User: One threonine on this target's surface is touched by the binder's alanine, isoleucine and methionine all at once. The target is a DUF1858 domain-containing protein from an Elusimicrobiota bacterium, possibly just one domain of it, and the design is an 88-residue minibinder.

Target: MEEKIINPDWTLFEILEKYPQAENVLYSLGFAGVKNPVMKNTHARIMTLRKGCSHLGIEEKKVKEELEKAGFKISF

Starting design: MSYYEKALERYKNISDEELEEMAFALSQKLAAGEISPEEIIEAAAVAEVMLESYKRKGKMSKRQRELMEKAAEIMLKLAEEAEKELNQ

Predicted complex (target, then binder):
Amino acid sequence: MEEKIINPDWTLFEILEKYPQAENVLYSLGFAGVKNPVMKNTHARIMTLRKGCSHLGIEEKKVKEELEKAGFKISF
Amino acid sequence: MSYYEKALERYKNISDEELEEMAFALSQKLAAGEISPEEIIEAAAVAEVMLESYKRKGKMSKRQRELMEKAAEIMLKLAEEAEKELNQ
Repeated sequence: MEEKIINPDWTLFEILEKYPQAENVLYSLGFAGVKNPVMKNTHARIMTLRKGCSHLGIEEKKVKEELEKAGFKISF
Repeated sequence: MSYYEKALERYKNISDEELEEMAFALSQKLAAGEISPEEIIEAAAVAEVMLESYKRKGKMSKRQRELMEKAAEIMLKLAEEAEKELNQ
């Protein structure tokens, strides 16, 4: 079984490029820009998951829990 | 000077952390569809200054540099359209 590992220091663009199925999870966590076409092609290329958590005030524990429920592995 | 050039001058000496915060705030407005032509130009200027700062400091992998260059390119196109709108 292949593990779906997400590095929190990847940009959101890189995460979605490698794992498109993470889009809905990230959106539900509050990363609204992942579904916005302009944001996906601009800010998502700059913003890492770790920095996004900080800017949006989203708990890293919550992000980890939800991504793991979806079959990803992440270590902040 | 164009609006874009004025914005570049304003951000030349702003820290990377402040630029990142400004980029985030402007991106939220863009995502909400509540961004003005002036703010689009500000966002493009912020993106360019961040890119130049990261390039100077060697903070990026090759892939990250490619991603940031593309983002700045797209933002510049949006800013060019916004500049035309402001000059009507």

How do they fit together?

Advisor: Every structure and binding effect here is predicted by computation, not measured. That threonine is the target's Thr42. The binder's fourth helix lies across it and reaches Phe13, Glu17 and Arg45, while its second helix runs from the target's Lys51 and His55 to Met39 and Asn36. Each candidate is compared with the incumbent, the best design so far.

User: What does Lys59Arg do? The binder's Lys59 sits in a loop, with no steady hold on the target.

Advisor: It is predicted to be neutral, so the starting design stays. Arg59 keeps a positive charge, near the target's like-charged Lys51, and the binder's Ala71 loses touch with Ile46. Neither appears to matter much.

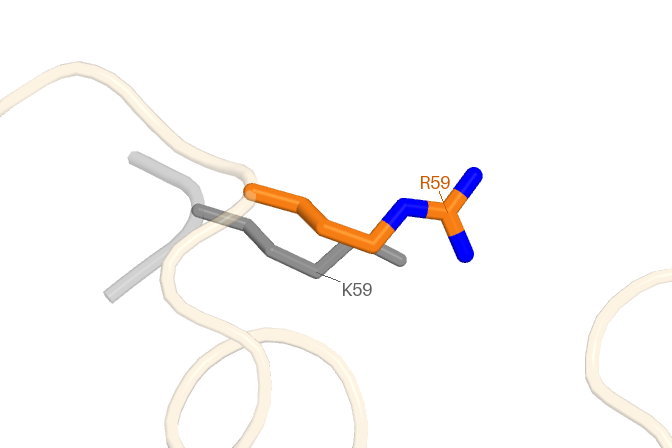
Lys59Arg, with the old side chain gray and the new one orange; target residues, blue in close-ups, are too distant to be drawn here. Throughout, dashed lines are the polar contacts of just the one model drawn; the text follows the consensus of the predictions, so the two can differ.

User: And Leu67Glu? That fourth-helix leucine rests against the target's Phe13, Glu14 and Arg45.

Advisor: The candidate is inferior by the score, and cannot be placed on the target with confidence. Glutamate might pair with Arg45, but it probably suffers beside an aromatic ring and the negative Glu14.

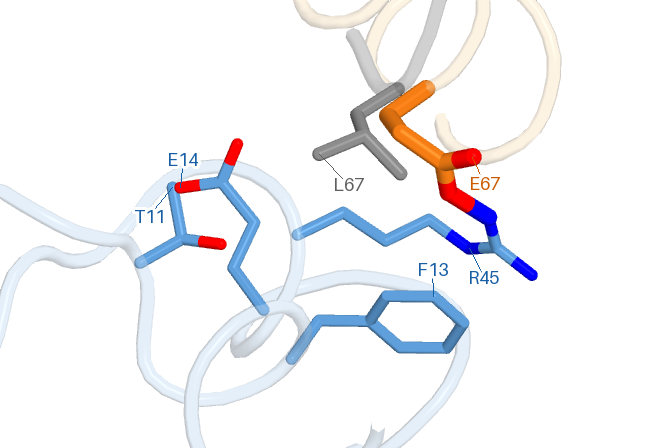
Leu67Glu with the target's Thr11, Phe13, Glu14 and Arg45.

User: In the second helix, Ala31 touches the target's Met39 and has a backbone hydrogen bond to Asn36. What about Ala31Leu?

Advisor: That is a predicted gain, and it becomes the incumbent. Leu31 contacts the target's Ala32, Gly33, Asn36 and Met39. The hydrogen bond no longer shows, but the larger side chain seems to cover surface that alanine cannot reach.

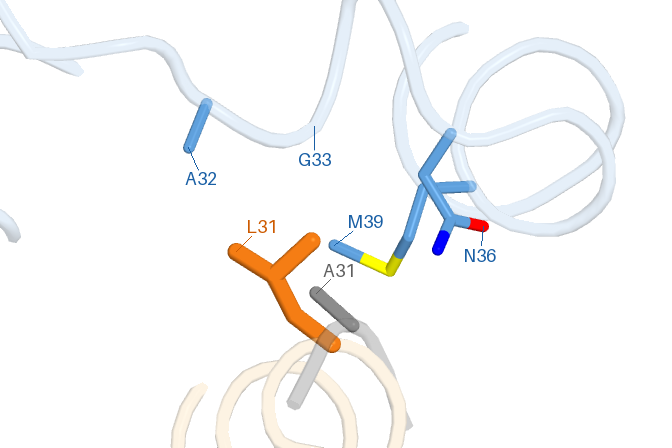
Ala31Leu with the target's Ala32, Gly33, Asn36 and Met39.

User: Met75, in the fourth helix, lies against the target's Thr42. How does Met75Leu fare?

Advisor: It is superior by the score and is carried forward with Leu31. Leucine touches the same threonine, so the contacts leave the difference unexplained.

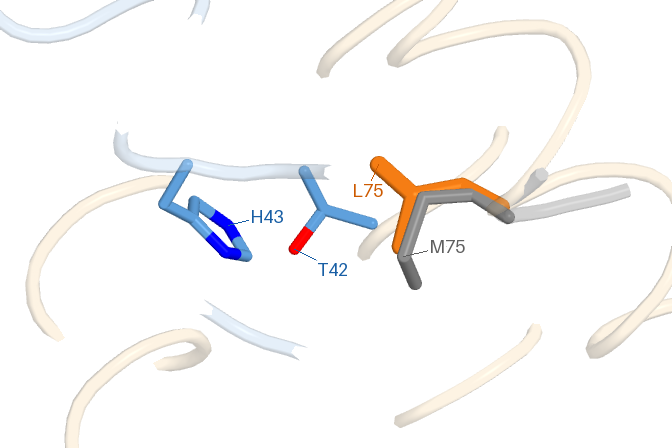
Met75Leu with the target's Thr42 and His43.

User: One turn back, Ala71 nestles among the target's Thr42, Arg45 and Ile46. What happens with Ala71Gly?

Advisor: A large predicted loss follows, with no reliable model of the complex. Glycine removes the methyl group and favors helices less, so both packing and helix stability may suffer.

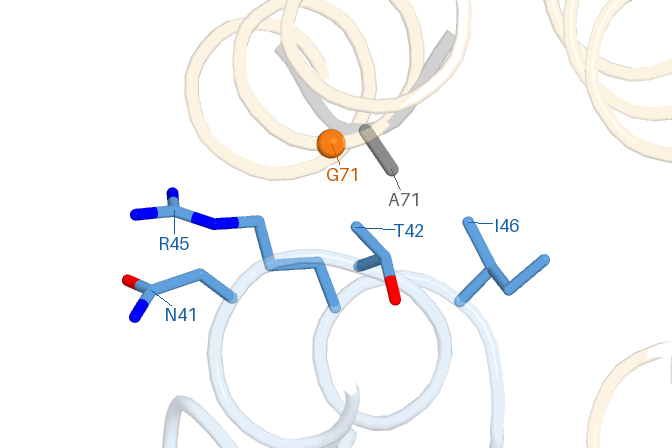
Ala71Gly with the target's Asn41, Thr42, Arg45 and Ile46.

User: What about Ser27Glu, where the second-helix serine meets the target's Met39 and His43?

Advisor: It is predicted to be strongly deleterious, and the binder's placement becomes uncertain. A long, charged side chain is probably hard to fit where a small, neutral one sits.

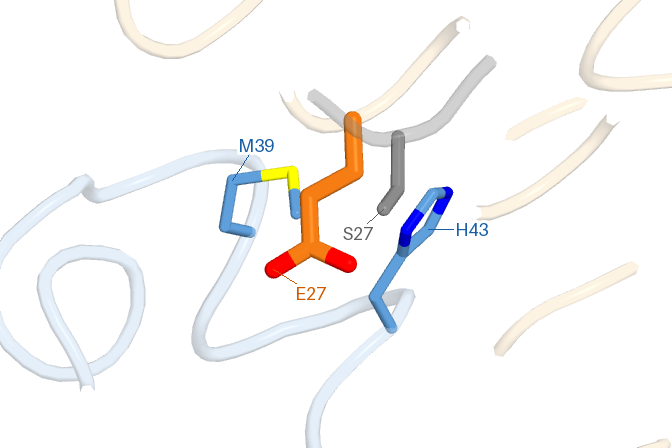
Ser27Glu with the target's Met39 and His43.

User: Glu20, on the same helix, forms a salt bridge with the target's Lys51. How does Glu20Gln compare?

Advisor: It is far inferior by the score. Gln20 only grazes the target's Lys51 and His55, and the incumbent's hydrogen bond from Gln64 to the backbone of the target's Asp9 disappears. Glutamine has nearly the shape of glutamate, which points to the missing charge as the cause.

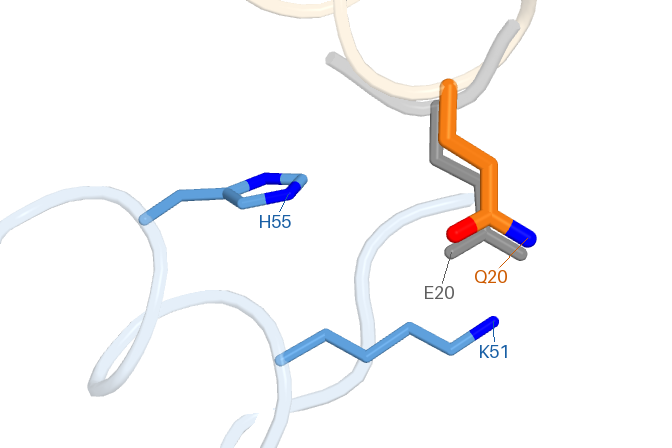
Glu20Gln with the target's Lys51 and His55.

User: What does Leu75Lys do to the leucine's contact with the target's Thr42?

Advisor: The result is a large predicted loss, with no dependable binding arrangement. Lysine may bring a charge to a spot that is too sheltered from water to accommodate it.

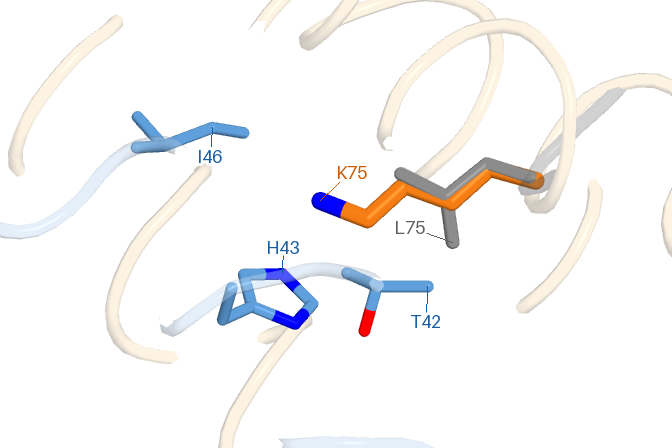
Leu75Lys, laid onto the earlier design's pose, with the target's Thr42, His43 and Ile46.

User: Take Leu67Asn, at the leucine touching the target's Phe13, Glu14 and Arg45.

Advisor: This swap is predicted to be deleterious. Asn67 still meets Phe13 and Arg45, and even hydrogen-bonds to the arginine. However, the Glu14 contact goes, as does the bond from the binder's Gln64 to Asp9. A new polar bond apparently does not repay the loss of leucine's nonpolar surface.

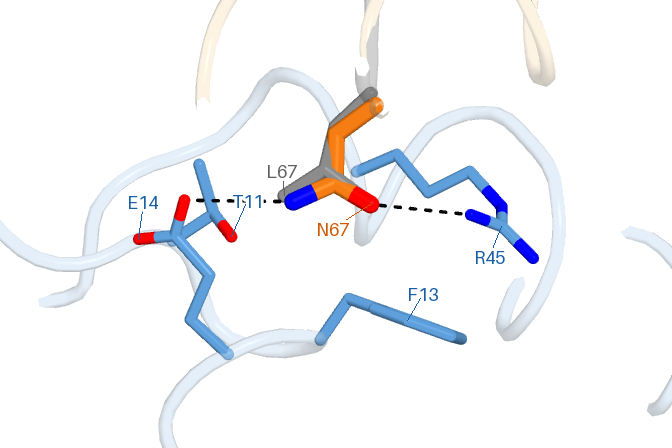
Leu67Asn with the target's Thr11, Phe13, Glu14 and Arg45.

User: And Leu67Glu, replacing that same leucine and its contacts, now that the incumbent carries Leu31 and Leu75?

Advisor: Here the predicted loss is large, and again the binder's position is unresolved. Together with the asparagine result, this suggests that the patch around the target's Phe13 prefers a hydrophobic partner.

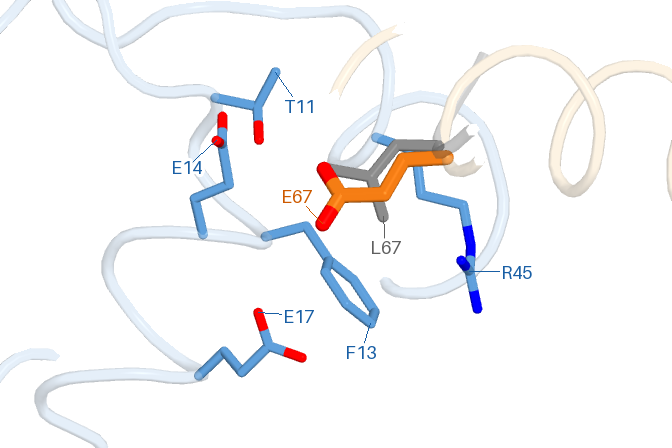
Leu67Glu, laid onto the earlier design's pose, with the target's Thr11, Phe13, Glu14, Glu17 and Arg45.

User: What of Glu20Lys, at the salt bridge to the target's Lys51?

Advisor: The candidate is far inferior by the score and yields no trustworthy complex. One lysine would face another, probably replacing attraction with repulsion. Both swaps here fit a need for negative charge.

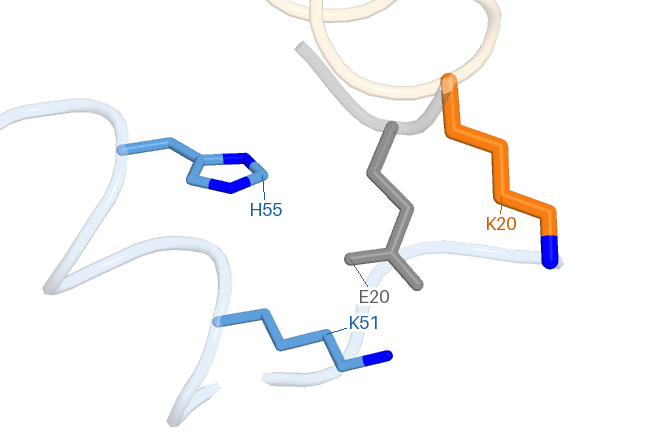
Glu20Lys with the target's Lys51 and His55.

User: In the incumbent, the fourth helix's Met68 leans on the target's Ile46. What does Met68Phe bring?

Advisor: It is predicted to be beneficial and joins Leu31 and Leu75 in the new incumbent. Phe68 keeps the Ile46 contact, and hydrogen bonds appear elsewhere, from the binder's Tyr54 to the target's Lys51 and from Gln64 to the target's Glu14. The rigid ring may fill the space better and settle the neighboring groups into place.

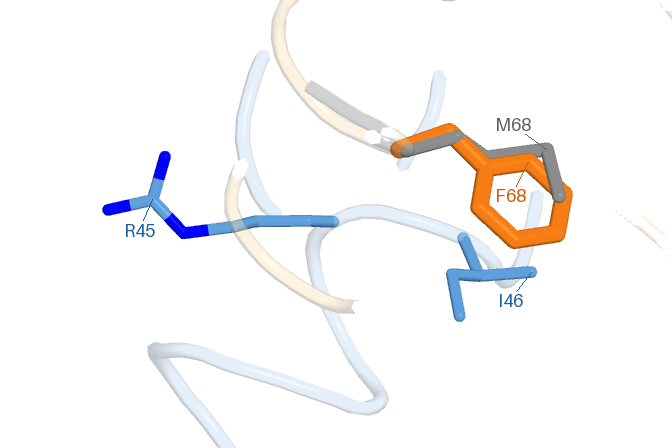
Met68Phe with the target's Arg45 and Ile46.

User: Ile74, further along that helix, covers the target's Asn41 and Thr42. How about Ile74Ser?

Advisor: That gives a large predicted loss. Ser74 keeps no consistent contact with the target, and both newly gained hydrogen bonds vanish. Serine is likely too short to do the work of isoleucine's branched carbon chain, even against polar residues.

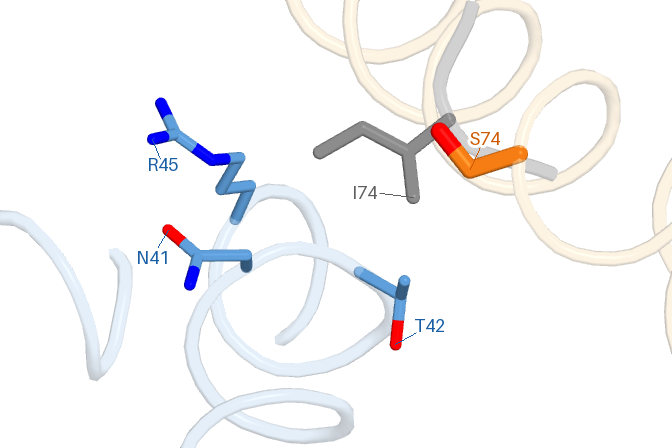
Ile74Ser with the target's Asn41, Thr42 and Arg45.

User: The binder's Gln64, also in the fourth helix, hydrogen-bonds to the target's Glu14 and the backbone of Asp9. What is the outcome of Gln64Asn?

Advisor: It is predicted to be strongly deleterious. Asn64 merely brushes the target's Thr11 and Glu14, and the binder's Tyr54 loses its bond to Lys51. The amide is the same, but one carbon less seems to leave it short of its partners.

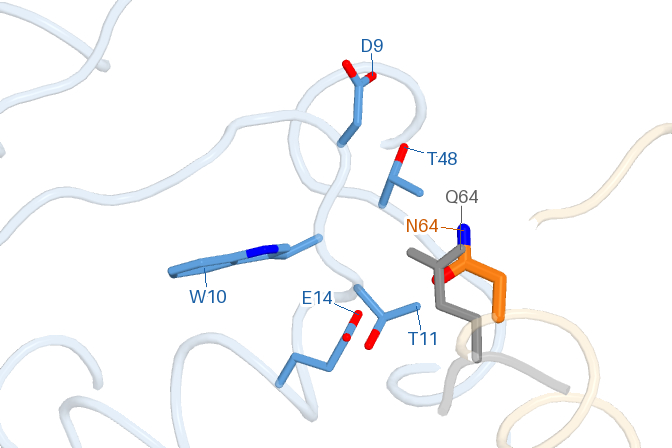
Gln64Asn with the target's Asp9, Trp10, Thr11, Glu14 and Thr48.

User: Its neighbor Arg63 lies along the target's Glu14 and forms a salt bridge with Glu17. What about Arg63Asp?

Advisor: By the score it is far inferior, and the docking is uncertain. Aspartate cannot make that bridge, and the two glutamates would probably repel it.

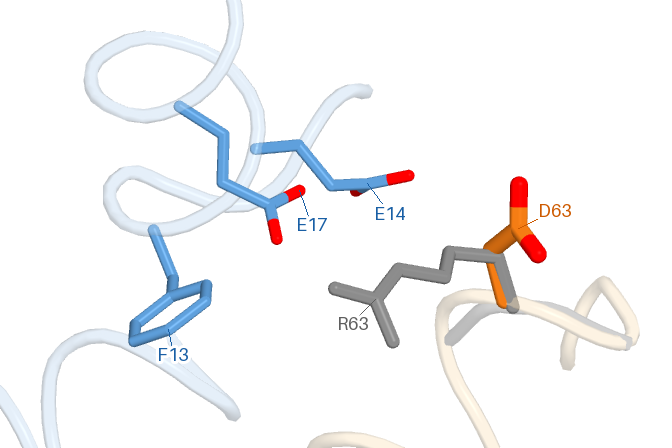
Arg63Asp, laid onto the earlier design's pose, with the target's Phe13, Glu14 and Glu17.

User: How does Leu75Met do, putting the original residue in place of the leucine against the target's Thr42?

Advisor: It is predicted to be neutral, so Leu75 stays. Methionine again touches Thr42. Leucine's earlier advantage does not show in this design, which now has Phe68, so it may be modest or depend on context. Either nonpolar residue seems acceptable.

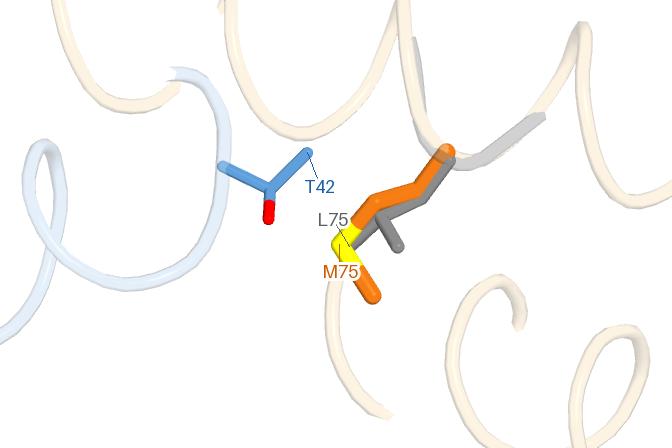
Leu75Met with the target's Thr42.

User: And Arg63Ala, at the arginine that meets the target's Glu14 and Glu17?

Advisor: The predicted loss is large, with no well-defined placement on the target. Alanine adds no repelling charge, so losing arginine's reach and salt bridge appears costly in itself.

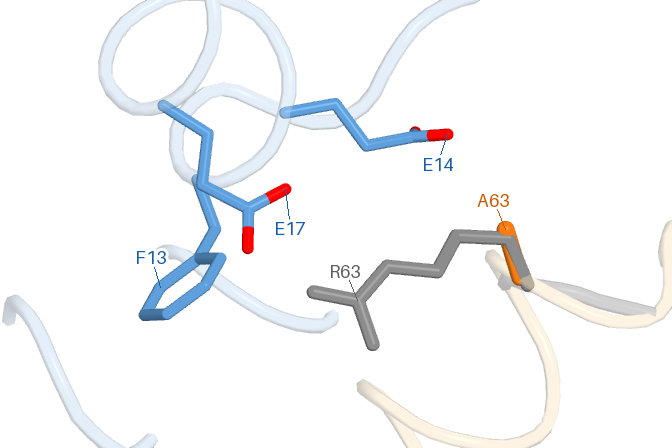
Arg63Ala, laid onto the earlier design's pose, with the target's Phe13, Glu14 and Glu17.

User: Which design is best overall?

Advisor: The incumbent with Ala31Leu, Met68Phe and Met75Leu. It is far superior to the start by the score, and its interface is modelled with confidence.

Final design: MSYYEKALERYKNISDEELEEMAFALSQKLLAGEISPEEIIEAAAVAEVMLESYKRKGKMSKRQRELFEKAAEILLKLAEEAEKELNQ

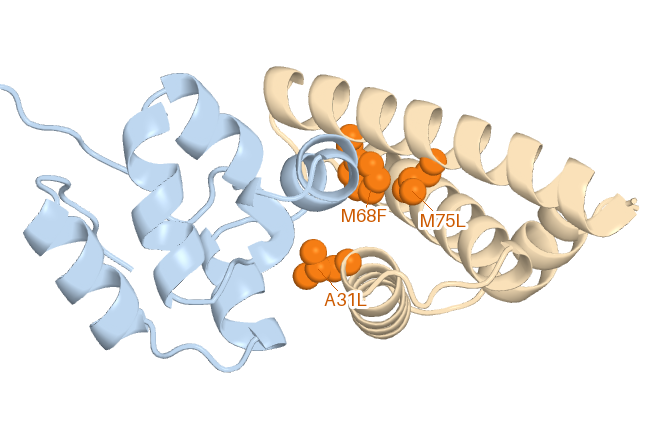
The whole final complex, with the target pale blue, the binder pale orange and the side chains that differ from the start as orange spheres.

User: What does this target want from a binder?

Advisor: The predictions favor a nonpolar face on the fourth helix: Leu67 against the target's Phe13 and Arg45, Phe68 on Ile46, and Ala71, Ile74 and either leucine or methionine at 75 around Thr42. On the second helix, they favor leucine at 31, reaching the target's Ala32, Asn36 and Met39, and serine over glutamate at 27. The binder's Phe24, Leu30, Tyr54 and Lys70 also make contact, but no swap tests them.

Around that core, they favor matched polar groups with enough reach: a negative Glu20 for the target's Lys51, a positive Arg63 for Glu17, and a full-length Gln64 for Asp9 and Glu14. They argue against removing or reversing those charges, shortening residue 64, placing glycine at 71 or serine at 74, and putting polar or charged groups at 67 or lysine at 75.